User: The target is a staphylococcal DUF1542 domain-containing protein: MDQAKTTGNTEINNIQPEVVKKSLARQAIDEVAKVKKEKINQMLDATEEEKEAAKQKVDEEVIKAKNNINQATTNDGVNNAKTTGKNTIENIQPEVVKNQKQDKR

The starting minibinder is: SEDEEFEYYRNAQKMADLIGLLLFEQLAKGKKISEVEAQLNEEQKKAFKFYIKELKEEAGEGEEKIEEIAKNEEFKEDVKELKELIKELKQ

Here is the predicted structure of the unmutated complex.
Amino acid sequence: MDQAKTTGNTEINNIQPEVVKKSLARQAIDEVAKVKKEKINQMLDATEEEKEAAKQKVDEEVIKAKNNINQATTNDGVNNAKTTGKNTIENIQPEVVKNQKQDKR
Amino acid sequence: SEDEEFEYYRNAQKMADLIGLLLFEQLAKGKKISEVEAQLNEEQKKAFKFYIKELKEEAGEGEEKIEEIAKNEEFKEDVKELKELIKELKQ
Repeated sequence: MDQAKTTGNTEINNIQPEVVKKSLARQAIDEVAKVKKEKINQMLDATEEEKEAAKQKVDEEVIKAKNNINQATTNDGVNNAKTTGKNTIENIQPEVVKNQKQDKR
Repeated sequence: SEDEEFEYYRNAQKMADLIGLLLFEQLAKGKKISEVEAQLNEEQKKAFKFYIKELKEEAGEGEEKIEEIAKNEEFKEDVKELKELIKELKQ
């Protein structure tokens, strides 16, 4: 007999395949953000305030990337939103103010 | 209950990359969601349950359908891509 229950997922797939793909894409964004924050924390040239501002910017871009992923309507759209979000997050850097004063005593 | 939902939400965010990758890798191998949950420690289980709840609501289907979808070759490729991304990020 036809596997309509199992292959009926293809006909029901309008609500299924994109959901799982979006879940994976959102997880990719979270991992990119986590690693980026770790890299920001390790920067020797930035103050803690500058690091925190950069990490907040990472959080903001995560929200934007996830919204773009959630709004996509095709598998290619999901992939594009993921790639765009990943690149945007990876390019975030603290805005380091040049410190002319080196306190060596 | 609202406090419980907030804690689950926070745990899901904290564990999101681990939970999703683990889930779909295991489902692709034919495991059930319950079998994946059994592999988790107590904190991870809280995040996992929140993740599964959100996934079921988004999909509009039960766990059986999610398990069937995860066996699809397209989703297996998505899992592979996520594993490769994580590997690159850690190098």

Reply: All structures and effects here come from comparing predicted complexes, and none is measured.

User: What do the binder edits A59L and N72I do in the first round?

Reply: Predicted affinity increases, making this the current lead. In helix 3, Ala59 rests against target Val19, while the longer Leu59 also reaches Gln16. Loop residue Ile72 grazes target Pro17, where Asn72 has no steady contact. The binder also shifts, bringing its Leu18 onto target Glu31 and easing its Asp78 and Val79 away from target Leu24. Added nonpolar contact may help, but neither edit can be credited alone.

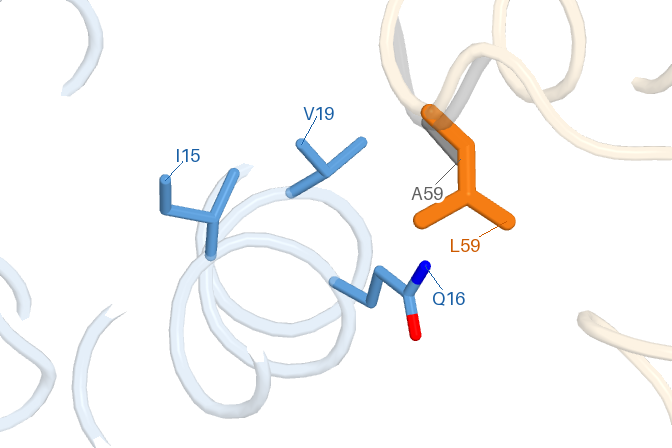
A59L beside target Ile15, Gln16 and Val19, with the old side chain gray, the new one orange and target residues blue. Each close-up shows one of several predicted models, with close polar atoms joined by dashes; the text goes by what most predictions agree on, which may be fewer bonds.

User: What about L59E with V79E?

Reply: The pair scores far below the current lead and is dropped. Leu59 lies against target Gln16 and Val19, and Val79 in helix 5 brushes target Leu24. With glutamates, the binder cannot be placed reliably. Charges probably suit these nonpolar neighbors poorly, though either edit could be responsible.

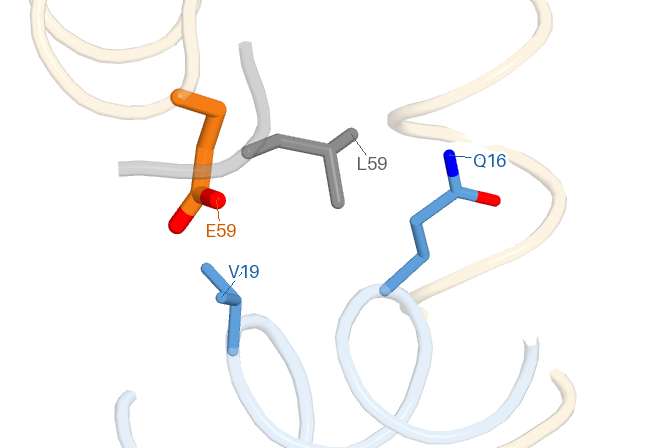
L59E laid onto the earlier pose, near target Gln16 and Val19.

User: How does I72L fare?

Reply: Predicted affinity decreases, so Ile72 stays. Leucine loses the loop's light touch on target Pro17. Elsewhere, binder Leu18 leaves target Glu31, and binder Lys14 approaches the like-charged target Lys34. As the two side chains are the same size, their branching may be what matters.

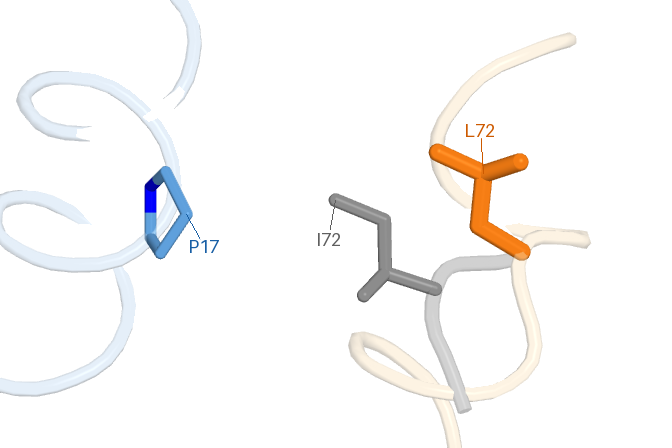
I72L beside target Pro17.

User: And L18Y?

Reply: It scores below the current lead. Leu18 in helix 1 sits against target Glu31, whereas tyrosine only skims target Gln27. The rigid ring seems unable to reproduce leucine's fit, and Leu18 is kept.

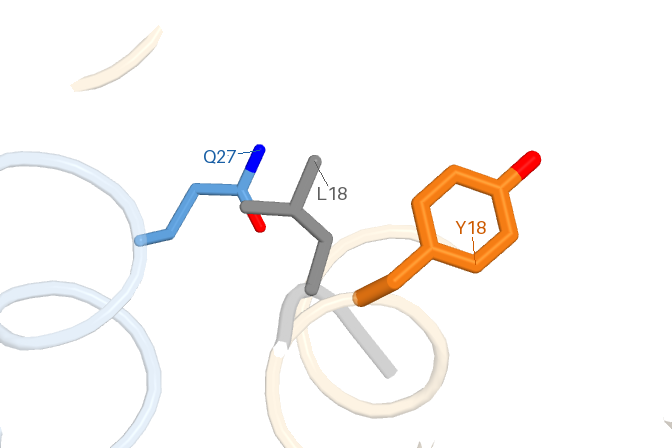
L18Y near target Gln27, with the old binder laid onto the new pose.

User: What happens with L85N?

Reply: Predicted affinity is about unchanged, and the edit is not adopted. Leu85 in helix 5 contacts target Ala28 and Lys86, while the polar asparagine merely grazes target Lys82. Binder Leu82 also loses target Ala28, but binder Lys90 gains contact with target Glu31, which may compensate.

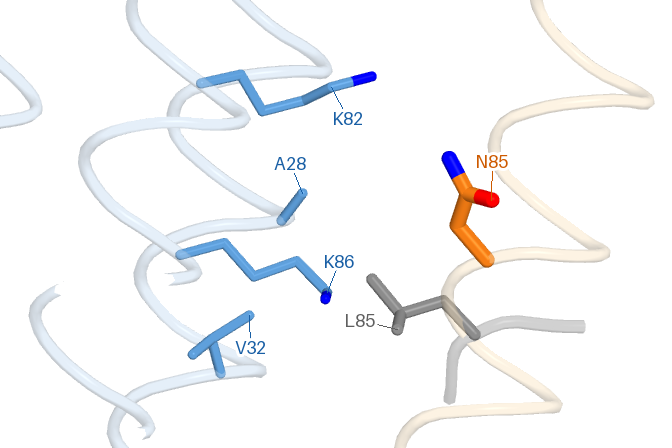
L85N among target Ala28, Val32, Lys82 and Lys86.

User: What does L55V do?

Reply: Predicted affinity decreases, and Leu55 remains. This helix 3 leucine presses against target Val20, which the shorter valine hardly reaches. Binder Gly20 also loses its backbone hydrogen bond to target Gln27, and binder Tyr51 its packing against target Ser23, suggesting that leucine's length helps seat the surrounding interface.

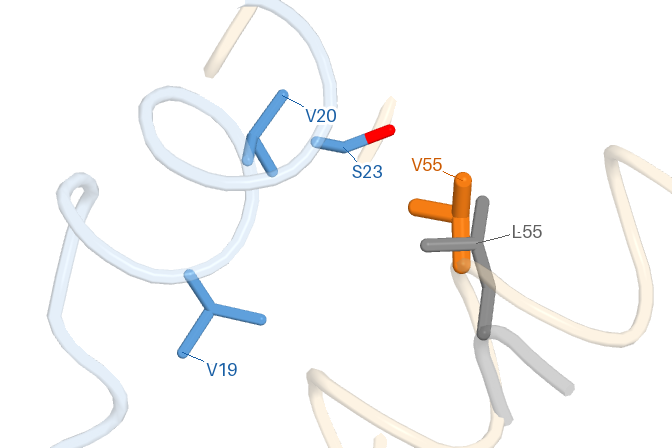
L55V with target Val19, Val20 and Ser23.

User: How about L18D together with E58G?

Reply: This round scores below the current lead, so neither is kept. Asp18 replaces packing against target Glu31 with a nearby like charge. In helix 3, Glu58 contacts target Val19 and forms a salt bridge with target Arg26, while glycine retains just a faint touch on Val19. The bond from binder Gly20 to target Gln27 goes too. Both edits plausibly cost something, but their effects cannot be separated.

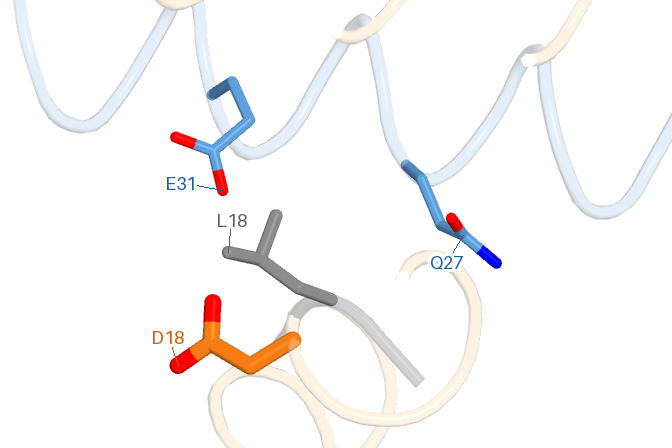
L18D beside target Gln27 and Glu31.

User: What comes of G20K and N41T?

Reply: Predicted affinity decreases, and both are discarded. Gly20 in helix 1 hydrogen-bonds through its backbone to target Gln27, while loop residue Asn41 has no steady target partner. The variant has no dependable docked arrangement. Lysine may crowd a close approach that glycine allows, although this round does not isolate it.

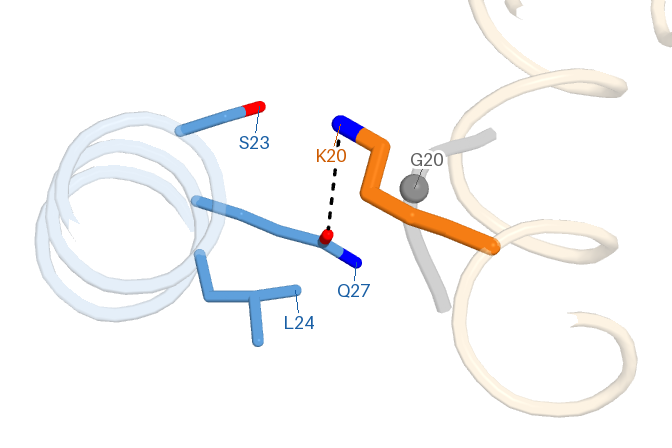
G20K near target Ser23, Leu24 and Gln27.

User: And D17R?

Reply: It scores far below the current lead, so Asp17 stays. This helix 1 aspartate sits near the negative target Glu31, so a positive charge might seem attractive, yet with arginine the binder's placement becomes uncertain. The contacts do not explain why.

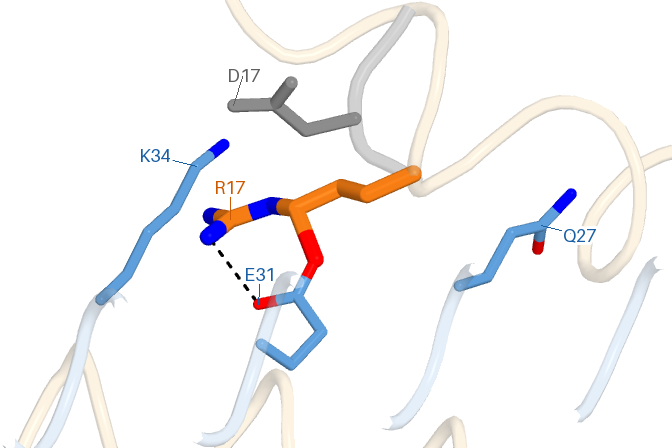
D17R with target Gln27, Glu31 and Lys34.

User: What is the effect of L89Y?

Reply: Predicted affinity decreases sharply, and Leu89 is retained. Near the end of helix 5, it nestles against target Glu31, Val32 and Val35. Tyrosine yields no trustworthy complex, perhaps because its ring and hydroxyl fit this largely nonpolar patch poorly.

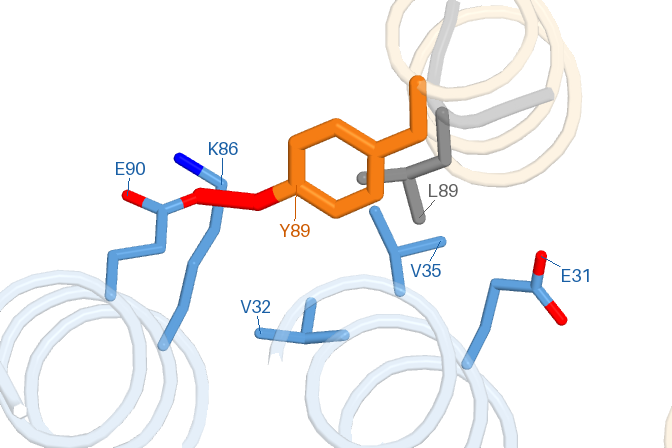
L89Y among target Glu31, Val32, Val35, Lys86 and Glu90.

User: How does L21V turn out?

Reply: The variant scores far below the current lead and is set aside. Leu21 in helix 1 makes a backbone hydrogen bond to target Gln27, and with valine the binder has no reliable position. Valine offers the same backbone groups, so the cause may be its branching near the backbone, which is less favorable in helices.

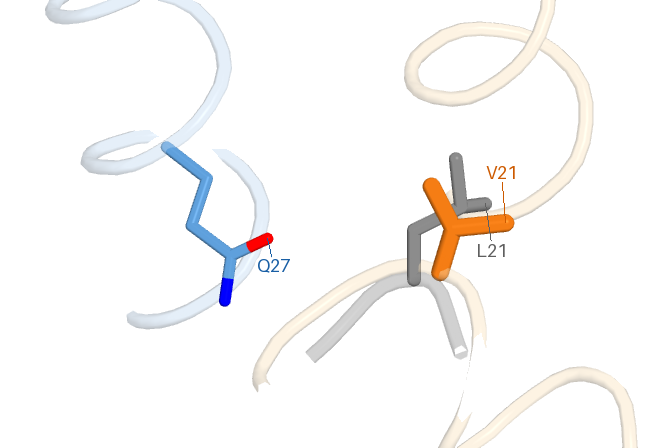
L21V laid onto the earlier pose, beside target Gln27.

User: What about F75I?

Reply: Predicted affinity increases greatly, and this becomes the current lead. Phe75 in helix 5 contacts target Val20 and Leu24, whereas isoleucine contacts Val20 and Lys21. Binder Ile72 now settles onto target Pro17 and binder Glu74 onto target Lys21, although binder Tyr51 loses its packing against target Ser23. A smaller hydrophobic side chain may let this stretch sit closer.

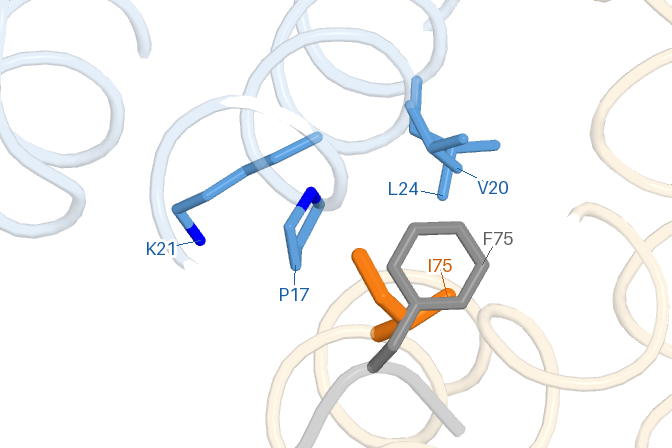
F75I with target Pro17, Val20, Lys21 and Leu24.

User: And L82G?

Reply: It scores above the current lead and takes its place. Leu82 in helix 5 lies against target Gln27 and Ala28, while glycine makes no steady contact, and binder Leu21 loses its hydrogen bond to target Gln27. These losses do not explain the gain, though removing bulk might ease the fit nearby.

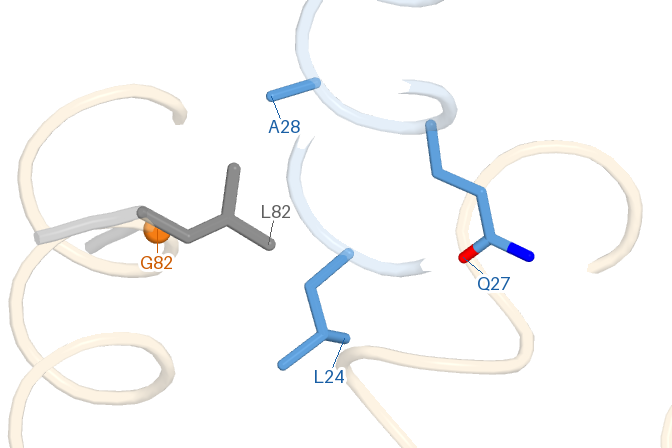
L82G near target Leu24, Gln27 and Ala28.

User: What does L89V do?

Reply: There is a large decrease in predicted affinity, so Leu89 stays. Leucine spans target Glu31, Val32 and Val35, but valine reaches only Val35. The binder shifts, and its Asp17 loses a salt bridge that it makes with target Lys34 in the current lead. Being hydrophobic is apparently not enough without leucine's reach.

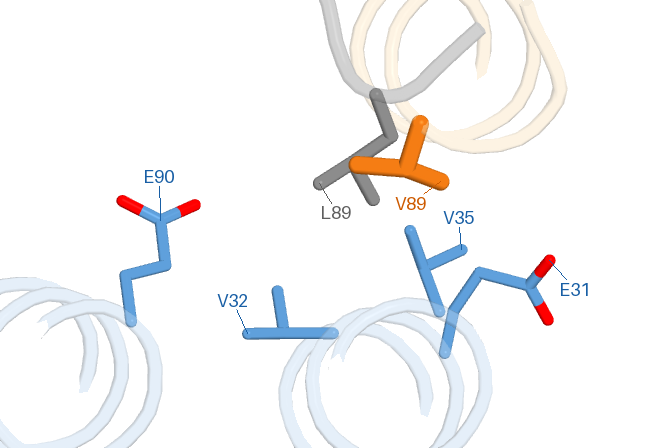
L89V beside target Glu31, Val32, Val35 and Glu90.

User: How do E74Q and L89A fare together?

Reply: They score far below the current lead and are dropped. In helix 5, Glu74 contacts target Lys21 and Asn75, forming a salt bridge with the lysine; neutral glutamine just hydrogen-bonds to Asn75. Ala89 keeps target Val32 and gains a backbone hydrogen bond to target Lys39, but loses Glu31 and Val35. New contacts, including a salt bridge from binder Glu88 to target Lys86, do not make up the difference. The result fits a need for leucine at 89, though E74Q may contribute.

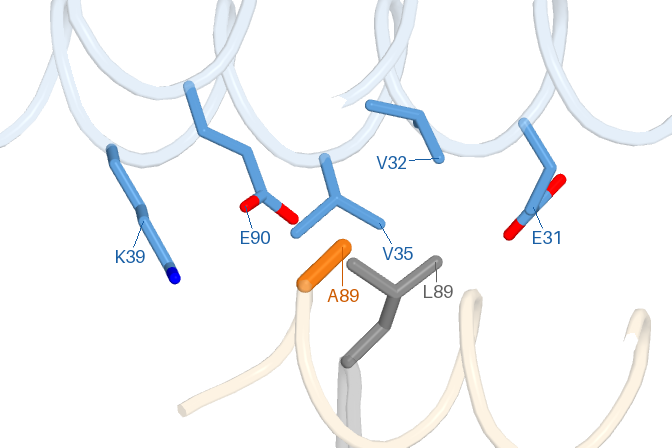
L89A with target Glu31, Val32, Val35, Lys39 and Glu90.

User: What happens with E54K?

Reply: It scores about level with the current lead and is not carried forward. Neither glutamate nor lysine at this helix 3 position has a steady target contact, which probably explains why reversing the charge matters little.

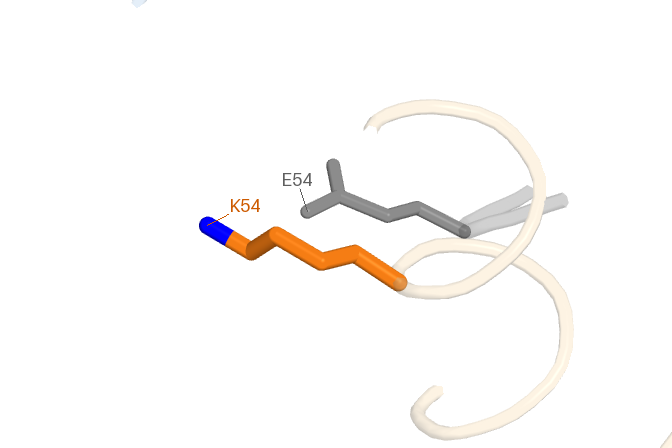
E54K, with no target residue close enough to draw.

User: And D78E?

Reply: Predicted affinity decreases, leaving Asp78 in place. This helix 5 residue rests against target Lys21 and forms a salt bridge with it. Glutamate keeps both interactions, adding contact with target Leu24 and a salt bridge to target Lys82. However, binder Ile75 loses its hold on target Lys21, so the longer side chain may disturb packing worth more than it adds.

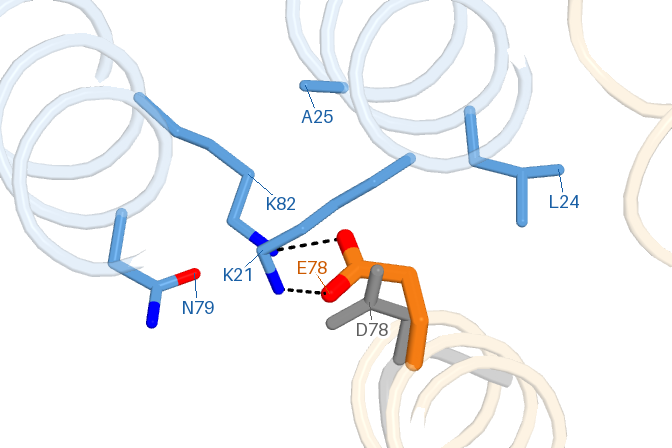
D78E among target Lys21, Leu24, Ala25, Asn79 and Lys82.

User: What about K65T?

Reply: Predicted affinity holds roughly steady, and the current lead stands. Lys65 in helix 4 has no lasting target contact, and threonine only brushes target Gln16, apparently too lightly to matter.

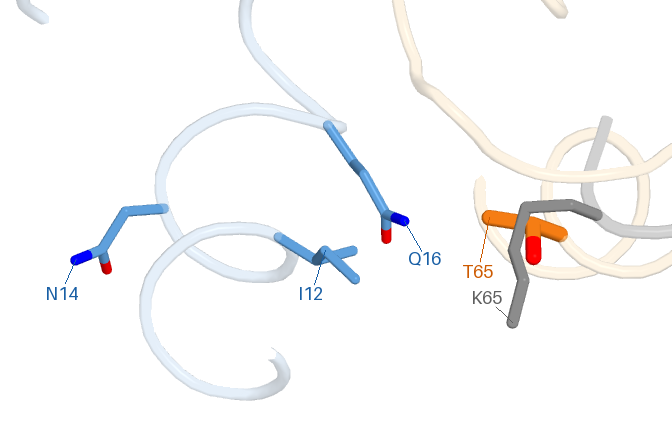
K65T near target Ile12, Asn14 and Gln16.

User: How does D78P do?

Reply: It scores far below the current lead and is rejected. Proline still touches target Lys21 but cannot form aspartate's salt bridge, and it may distort helix 5. Binder Glu74 loses its packing against target Asn75, and binder Ile75 against target Lys21, although binder Glu88 gains a salt bridge to target Lys86. Both replacements for Asp78 thus separate Ile75 from Lys21, suggesting that aspartate supports that contact.

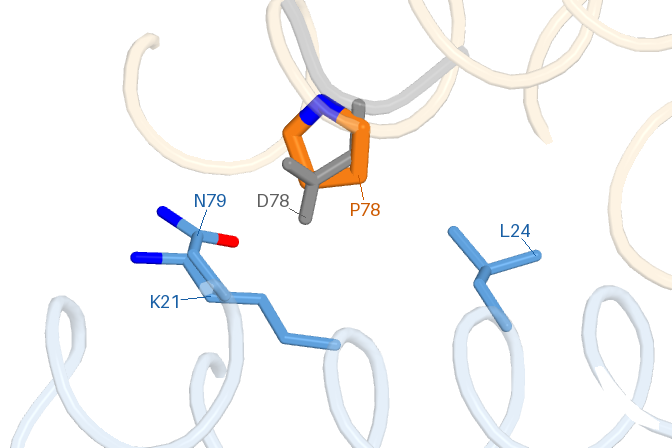
D78P beside target Lys21, Leu24 and Asn79.

User: Which design is best overall?

Reply: The one carrying A59L, N72I, F75I and L82G, which scores far above the start and has a confidently predicted interface: SEDEEFEYYRNAQKMADLIGLLLFEQLAKGKKISEVEAQLNEEQKKAFKFYIKELKEELGEGEEKIEEIAKIEEIKEDVKEGKELIKELKQ

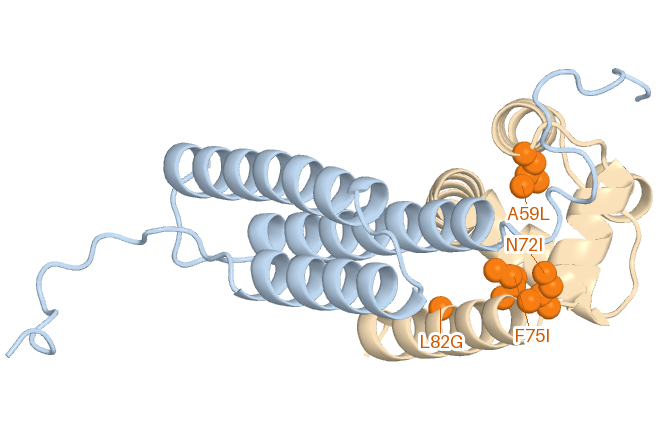
The final complex, with the target pale blue, the binder pale orange and side chains that differ from the start as orange spheres.

User: What does this target want from a binder?

Reply: The predictions favor aliphatic side chains against target Pro17, Val19, Val20 and Lys21: leucine at binder positions 55 and 59, and isoleucine at 72 and especially 75. Binder Phe24 and Ile69 also cover target Val20. Acidic residues at binder 74 and 78 pair with target Lys21, with the shorter aspartate preferred at 78.

Further along the target helix, the favored design has Tyr51 hydrogen-bonding to target Ser23, a small Gly20 at target Gln27, Leu18 against target Glu31 and Asp17 paired with target Lys34. Leucine is strongly preferred at binder 21 over valine, and at 89, where it spans target Glu31, Val32 and Val35. Glycine scores above leucine at binder 82, while 54, 65 and 85 tolerate the edits tried.

On the binder, the predictions argue against a larger or smaller residue at 89, arginine at 17, tyrosine at 18 and proline at 78. Less certainly, since those edits come in pairs, they also disfavor new charges at 18, 20, 59 and 79.